# An antibody Fv against a Bacillota family 2 glycosyltransferase

The binder covers a patch of the target made of a helix, the loop that follows it and the start of a strand, together with a neighbouring loop rich in polar residues. The target is a glycosyltransferase family 2 protein from Bacillota, possibly just one domain of it. All structures and outcomes here are computed, and none has been checked by experiment.

Target sequence: MSENKEPLVTTVITTYKRKPEIVKRALDSIVGQTYDNIEIFVVNDCPTDKKLIEDLKNMIASSSGDRTVHYIVVEKNGGACRARNIALEKAKGKYFACLDDDDEWLPKKIELQVRALEEHPDAVIAYCNAVIRYADIGKETVRFNKKTK

Starting Fv: VH: QVHLVQSGSELKKPGASVKVSCKASGYNTSGLDIKWVRQAPGQGLEWMGWIKFYDGKPAYAQGFTGRFVFSLDTSVDTAFLEISSLKTEDTGIYYCATRDYKVGDNKYYFTAALTVWGRGTLVTVSS VL: QSVLTQPPSASGTPGQSVNISCSGSSSKFRNRRIYWYQQLPGTAPKLLIYRNNERPSGVPDRFSGSKSDTSASLAISGLRSEDEADYYCATLDRISQRDLFGGGTKLTVL

Numbering is sequential along each chain, with binder residues marked VH or VL. Each variant is built on and compared with the working design, the best so far, which at first is the starting Fv.

## 1. VH S30L, R99N and Y108D

The predicted outcome of these substitutions is a loss of binding. In CDR-H3, VH Arg99 hydrogen bonds to the target's Ser64 and the backbone of Ala61 and Gly65, whereas the shorter Asn keeps no lasting contact. VH Asp108 trades the tyrosine's contact with target Lys57 for Thr68 and His70, and VH Leu30 settles against Asn58. VL Arg33 also loses its salt bridge to target Asp36. Losing the reach of VH Arg99 is a plausible cost, but no single substitution can be blamed.

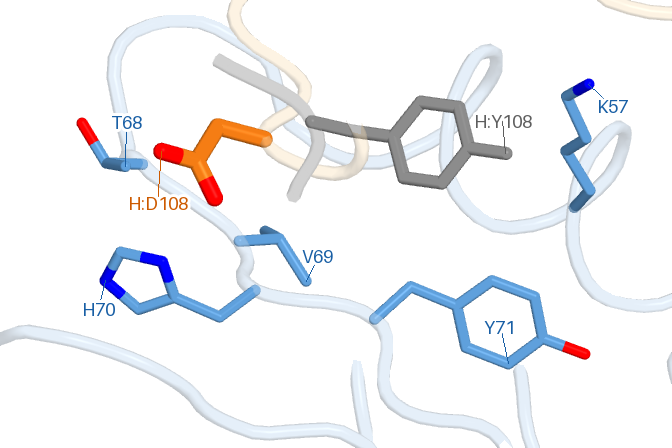
VH Y108D near target Lys57, Thr68 and His70, with the old side chain gray, the new one orange and target residues blue. Each close-up shows one of several predicted models, with close polar atoms joined by dashes; a bond that most other predictions lack is treated as absent in the text.

## 2. VL Q97L

The complex with VL Q97L is predicted to bind less tightly than the working design. VL Gln97, in CDR-L3, brushes target Val31, Ser63 and Gly65, while Leu only grazes Gly65. Elsewhere, VH Asp33 loses its hydrogen bond to target Ser62, and VL Arg94 sits less snugly against Asp66. The site may favor a longer, polar side chain.

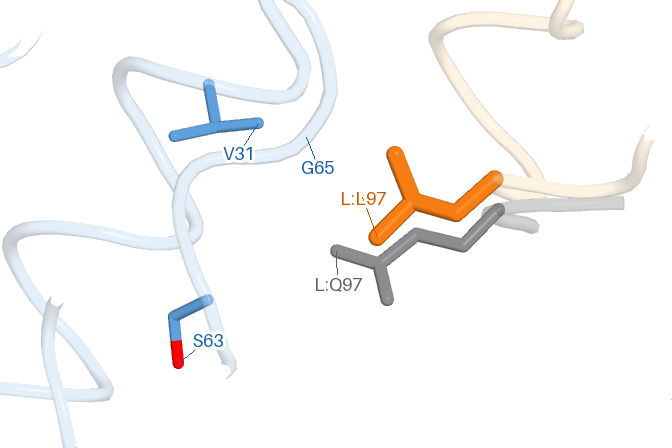
VL Q97L beside target Val31, Ser63 and Gly65.

## 3. VH Y108L with VL N31L and R94V

These substitutions yield a binder expected to grip the target far less firmly, with no reliable placement on it. They remove the ring of VH Tyr108 from target Lys57, the hydrogen bond from VL Asn31 to the Thr34 backbone, and the salt bridges from VL Arg94 to Asp36 and Asp66. Aliphatic side chains cannot replace those polar bonds, though each substitution's share in the loss is unknown.

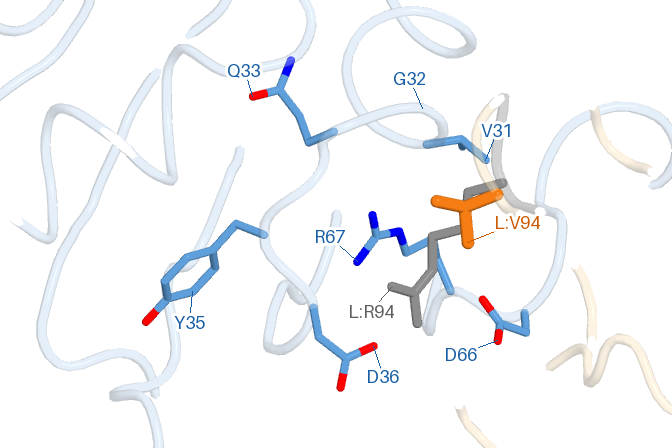
VL R94V near target Gly32, Asp36, Asp66 and Arg67.

## 4. VL R94Y

VL R94Y probably leaves the binder holding the target far less tightly, and the modelled complex becomes uncertain. This time the CDR-L3 arginine changes alone. In the working design it lies against target Gly32 and Arg67 and pairs with Asp36 and Asp66. Tyrosine offers bulk and a hydroxyl but no charge, so the acidic pair appears to need a positive partner, even with Arg67 close by.

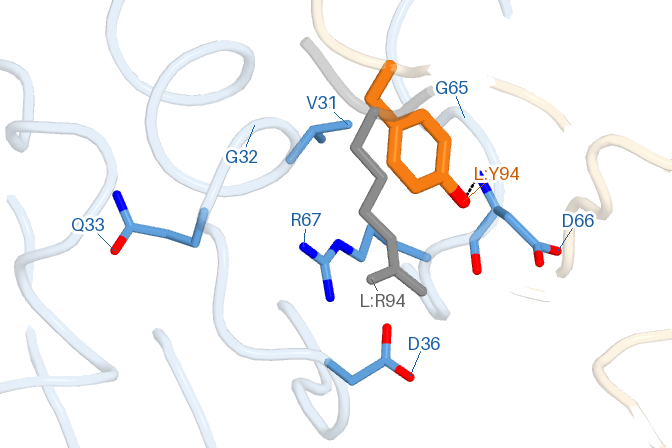
VL R94Y among target Gly32, Asp36, Asp66 and Arg67.

## 5. VH G31N, Y108M and T111L

The computed outcome of this combination is weaker binding. VH Asn31 rests on target Asn58 and Ala61, which glycine only skims. VH Met108 keeps the contact with Lys57, adds Ile60 and forms a backbone hydrogen bond with Val69. Against these gains, VH Leu111 gives up the threonine's faint contact with Gly65 and Asp66, VH Asp33 loses its bond to Ser62, and VH Lys52 approaches the like-charged Lys24. The added contacts apparently do not make up for these costs.

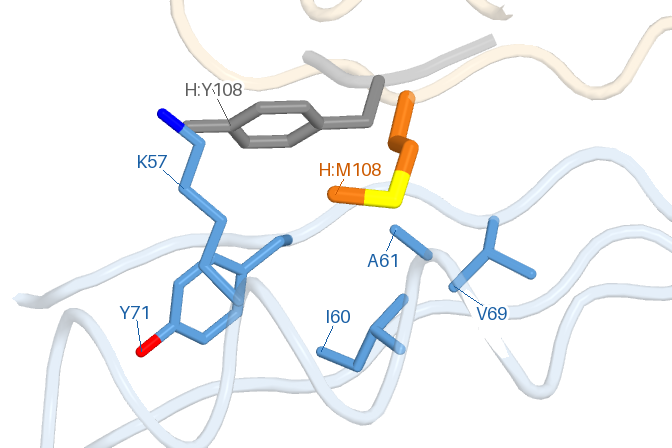
VH Y108M near target Lys57, Ile60 and Val69.

## 6. VH K52W

The complex with VH K52W is predicted to bind far less tightly, and no dependable arrangement emerges. VH Lys52, in CDR-H2, donates a hydrogen bond to the backbone of target Ser62, near the end of the helix. A slender, flexible lysine may fit here in a way that a rigid indole cannot.

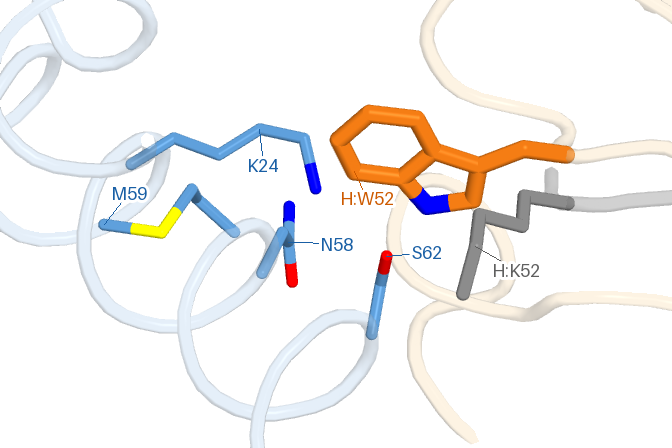
VH K52W near target Lys24, Met59 and Ser62.

## 7. VH N28S, G31S and N106K

This set yields a binder predicted to grip the target less firmly. VH Ser28 lacks the asparagine's hydrogen bond to target Lys57. VH Ser31 gains one to Asn58, and VH Lys106 lies against Val73 and bonds to it through the backbone. Meanwhile VH Tyr101 leaves target Ala61, and VH Asp33 again loses Ser62. That bond is also lost in variants 2 and 5, which suggests that it marks a well-seated helix.

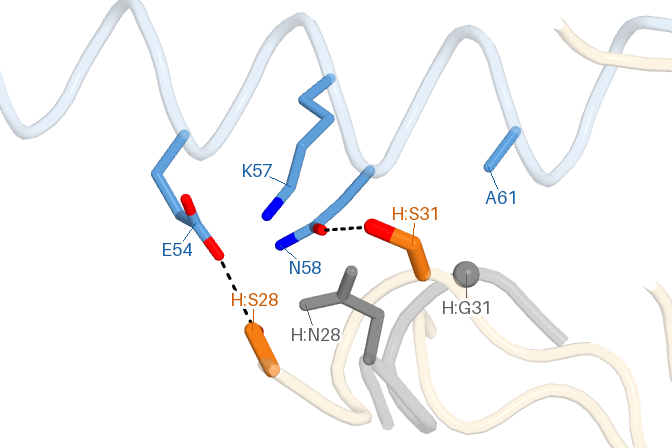
VH G31S and N28S beside target Glu54, Lys57, Asn58 and Ala61.

## 8. VH G31A with VL R94I and Q97R

Together, these substitutions probably leave binding far weaker, with the Fv's position unresolved. VH Gly31 and VL Gln97 touch the target only lightly, whereas VL Arg94 holds Asp36 and Asp66, which isoleucine cannot pair with. Given variant 4, R94I is the likeliest cause, and the result says little about the other two.

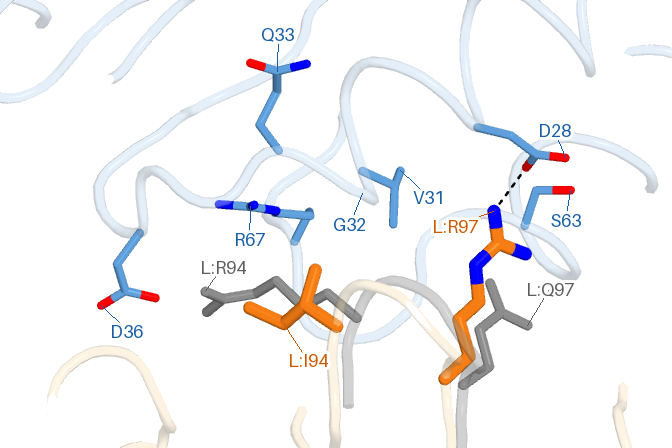
VL R94I and Q97R near target Asp28, Asp36, Ser63 and Arg67.

## 9. VH Y54K

The predicted outcome of VH Y54K is a large loss of binding, without a trustworthy model of the complex. The ring of VH Tyr54, in CDR-H2, lies against target Asn58 and Met59. Lysine lacks that flat face and would bring a positive charge near target Lys24. The helix surface here seems to favor an aromatic cover.

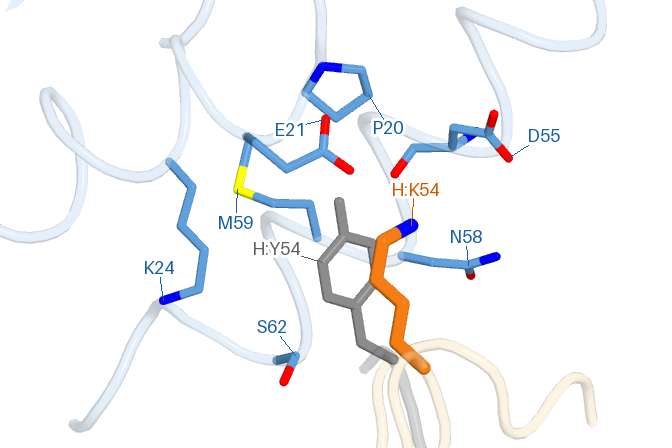
VH Y54K, laid onto the earlier design's pose, near target Lys24, Asn58 and Met59.

## 10. VH G31N and R99Y with VL R94D

This complex is expected to bind far less tightly than the working design, and its geometry is unsettled. VH Tyr99 removes the guanidinium group that bonds to target Ala61, Ser64 and Gly65. VL Asp94 would put a negative charge beside Asp36 and Asp66, and VH Asn31 adds bulk next to the helix. Charge repulsion is plausible, but the effects cannot be separated.

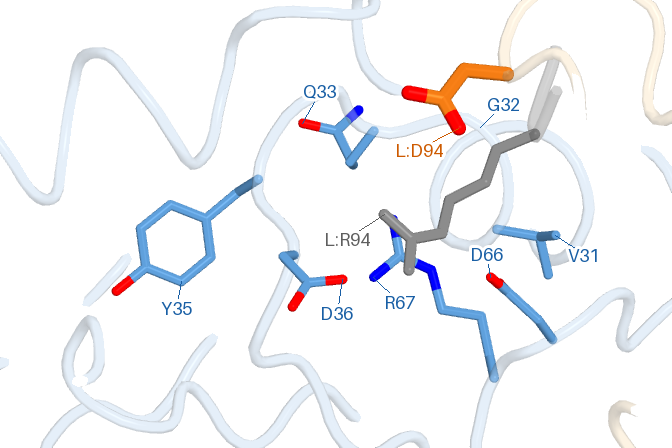
VL R94D, laid onto the earlier design's pose, near target Asp36, Asp66 and Arg67.

## 11. VH G31N

On its own, VH G31N yields a binder predicted to grip far less firmly, with no clear docking position. VH Gly31, in CDR-H1, only skims target Asn58, Ala61 and Ser62. Crowding is not a sufficient explanation, since asparagine fits here in variant 5, where the loss is smaller. The contacts leave this result unexplained, but it shows that variant 10 cannot be blamed on its arginine substitutions alone.

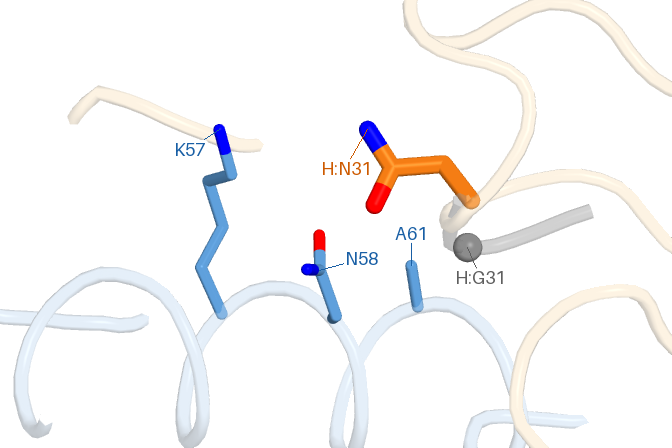
VH G31N beside target Lys57, Asn58 and Ala61.

## 12. VH K52A and Y54G with VL I95L

These substitutions probably leave the binder holding far less tightly, and it cannot be placed with any certainty. CDR-H2 loses both the lysine that reaches target Ser62 and the ring that covers Asn58 and Met59. VL I95L is a conservative swap at a marginal contact with Gly32. Stripping CDR-H2 is the likelier cause, in line with variants 6 and 9.

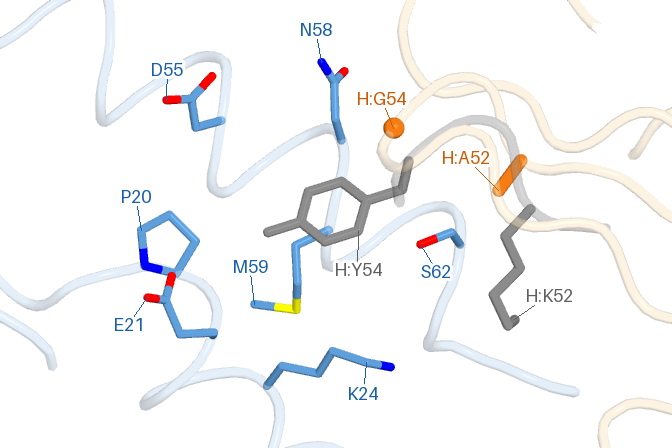
VH Y54G and K52A near target Asn58, Met59 and Ser62.

## 13. VH Y109T

The predicted outcome of VH Y109T is a gain in binding. VH Tyr109 only grazes target Thr68 and Val69, while Thr lies against His70 and hydrogen bonds to it. On either side, VH Tyr108 and Phe110 gain backbone hydrogen bonds with target Tyr71 and Val69. Threonine is small and favors an extended backbone, so it may help CDR-H3 pair with the target's strand as in a β-sheet. This variant becomes the working design.

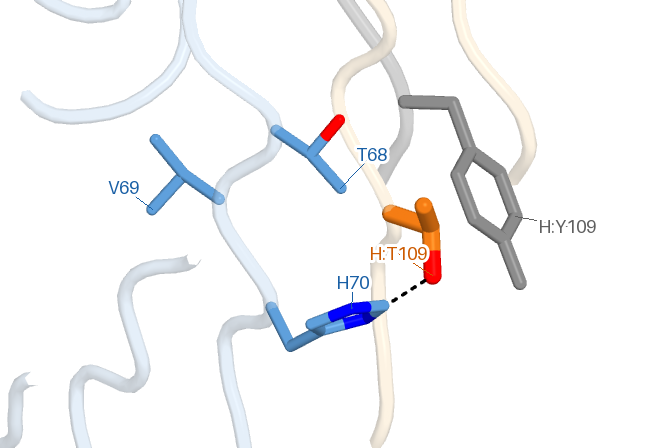
VH Y109T beside target Thr68, Val69 and His70.

## 14. VH G31A and F53R with VL Q97R

This complex is predicted to bind more tightly than the working design. VL Arg97 forms a salt bridge with target Asp28 and a hydrogen bond to the Ser63 backbone, neither of which glutamine makes. VH Arg53 reaches target Asn58, where phenylalanine has no lasting contact, and VH Ala31 makes no consistent contact. VH Tyr54 shifts from target Ser62 toward Pro20. VH Lys52 still rests on Ser62 but loses its hydrogen bond, so that bond appears dispensable.

The new salt bridge is an appealing explanation, although no substitution is isolated. G31A and Q97R also occur in variant 8, which strengthens the suspicion of R94I there. All three substitutions join Y109T in the working design.

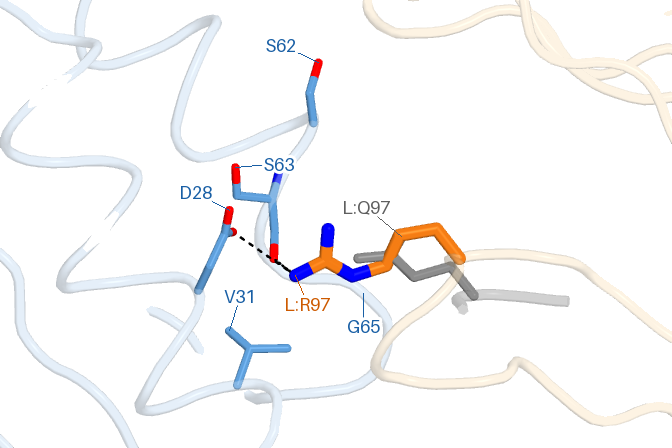
VL Q97R near target Asp28, Val31 and Ser63.

## 15. VL R33P

VL R33P yields a binder predicted to grip the target far more firmly. VL Arg33, in CDR-L1, has a salt bridge to target Asp36 and a hydrogen bond to its backbone, but sits near the like-charged Arg67. Proline gives up these interactions and rests against Asp66, while VL Arg51 gains a hydrogen bond to the Asp66 backbone. Less crowding of positive charge and a stiffer loop may outweigh the lost bonds, especially as VL Arg94 already pairs with Asp36. The substitution is kept.

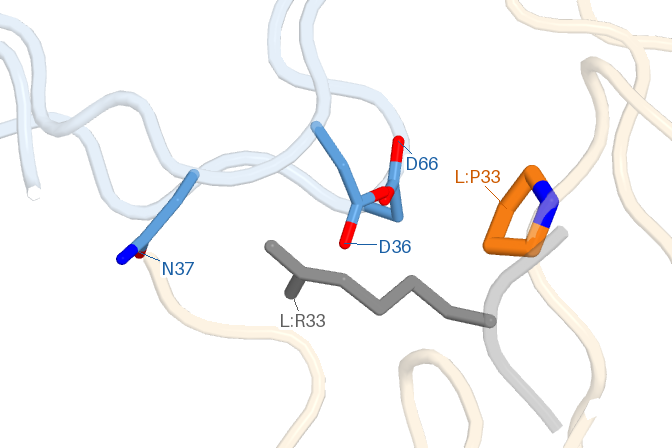
VL R33P near target Asp36, Asn37 and Asp66.

## The resulting design

Variant 15 is the best overall, carrying VH G31A, F53R and Y109T with VL R33P and Q97R. It is predicted to bind far more tightly than the starting Fv, and its modelled interface is well defined.

Final Fv: VH: QVHLVQSGSELKKPGASVKVSCKASGYNTSALDIKWVRQAPGQGLEWMGWIKRYDGKPAYAQGFTGRFVFSLDTSVDTAFLEISSLKTEDTGIYYCATRDYKVGDNKYTFTAALTVWGRGTLVTVSS VL: QSVLTQPPSASGTPGQSVNISCSGSSSKFRNRPIYWYQQLPGTAPKLLIYRNNERPSGVPDRFSGSKSDTSASLAISGLRSEDEADYYCATLDRISRRDLFGGGTKLTVL

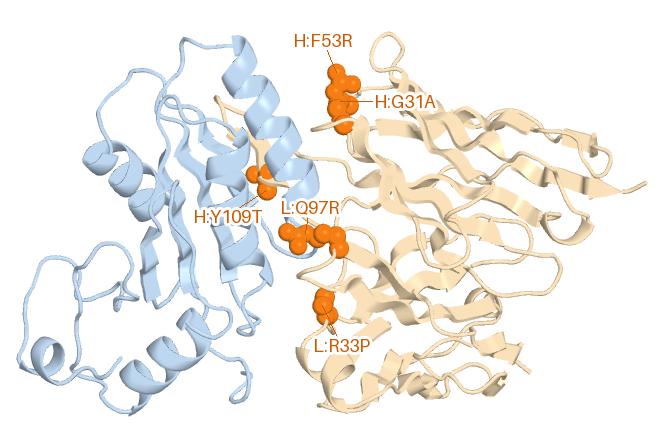
The whole final complex, with the target pale blue, the binder pale orange and side chains that differ from the start as orange spheres.

## What this target wants from a binder

At the target's acidic residues, the predictions favor well-placed arginines. VL Arg94 pairs with Asp36 and Asp66, and every variant that replaces it fares far worse. VL Arg97 reaches Asp28, though its benefit is seen only in combination. At VL 33, near target Arg67, proline is favored over another positive charge.

Along the helix, the predictions favor an aromatic ring at VH 54 over target Asn58 and Met59, with VH Lys52 and Asp33 around Ser62. VH Arg99 supplies long-reaching hydrogen bonds to Ala61 and Ser64. Along the strand, they favor threonine at VH 109 against His70, with the CDR-H3 backbone paired to Val69, Tyr71 and Val73.

The changes to avoid are removing the charge at VL 94, putting tryptophan at VH 52, and losing the ring at VH 54. Asparagine at VH 31 and leucine at VL 97 are also disfavored, so even lightly touching positions need care.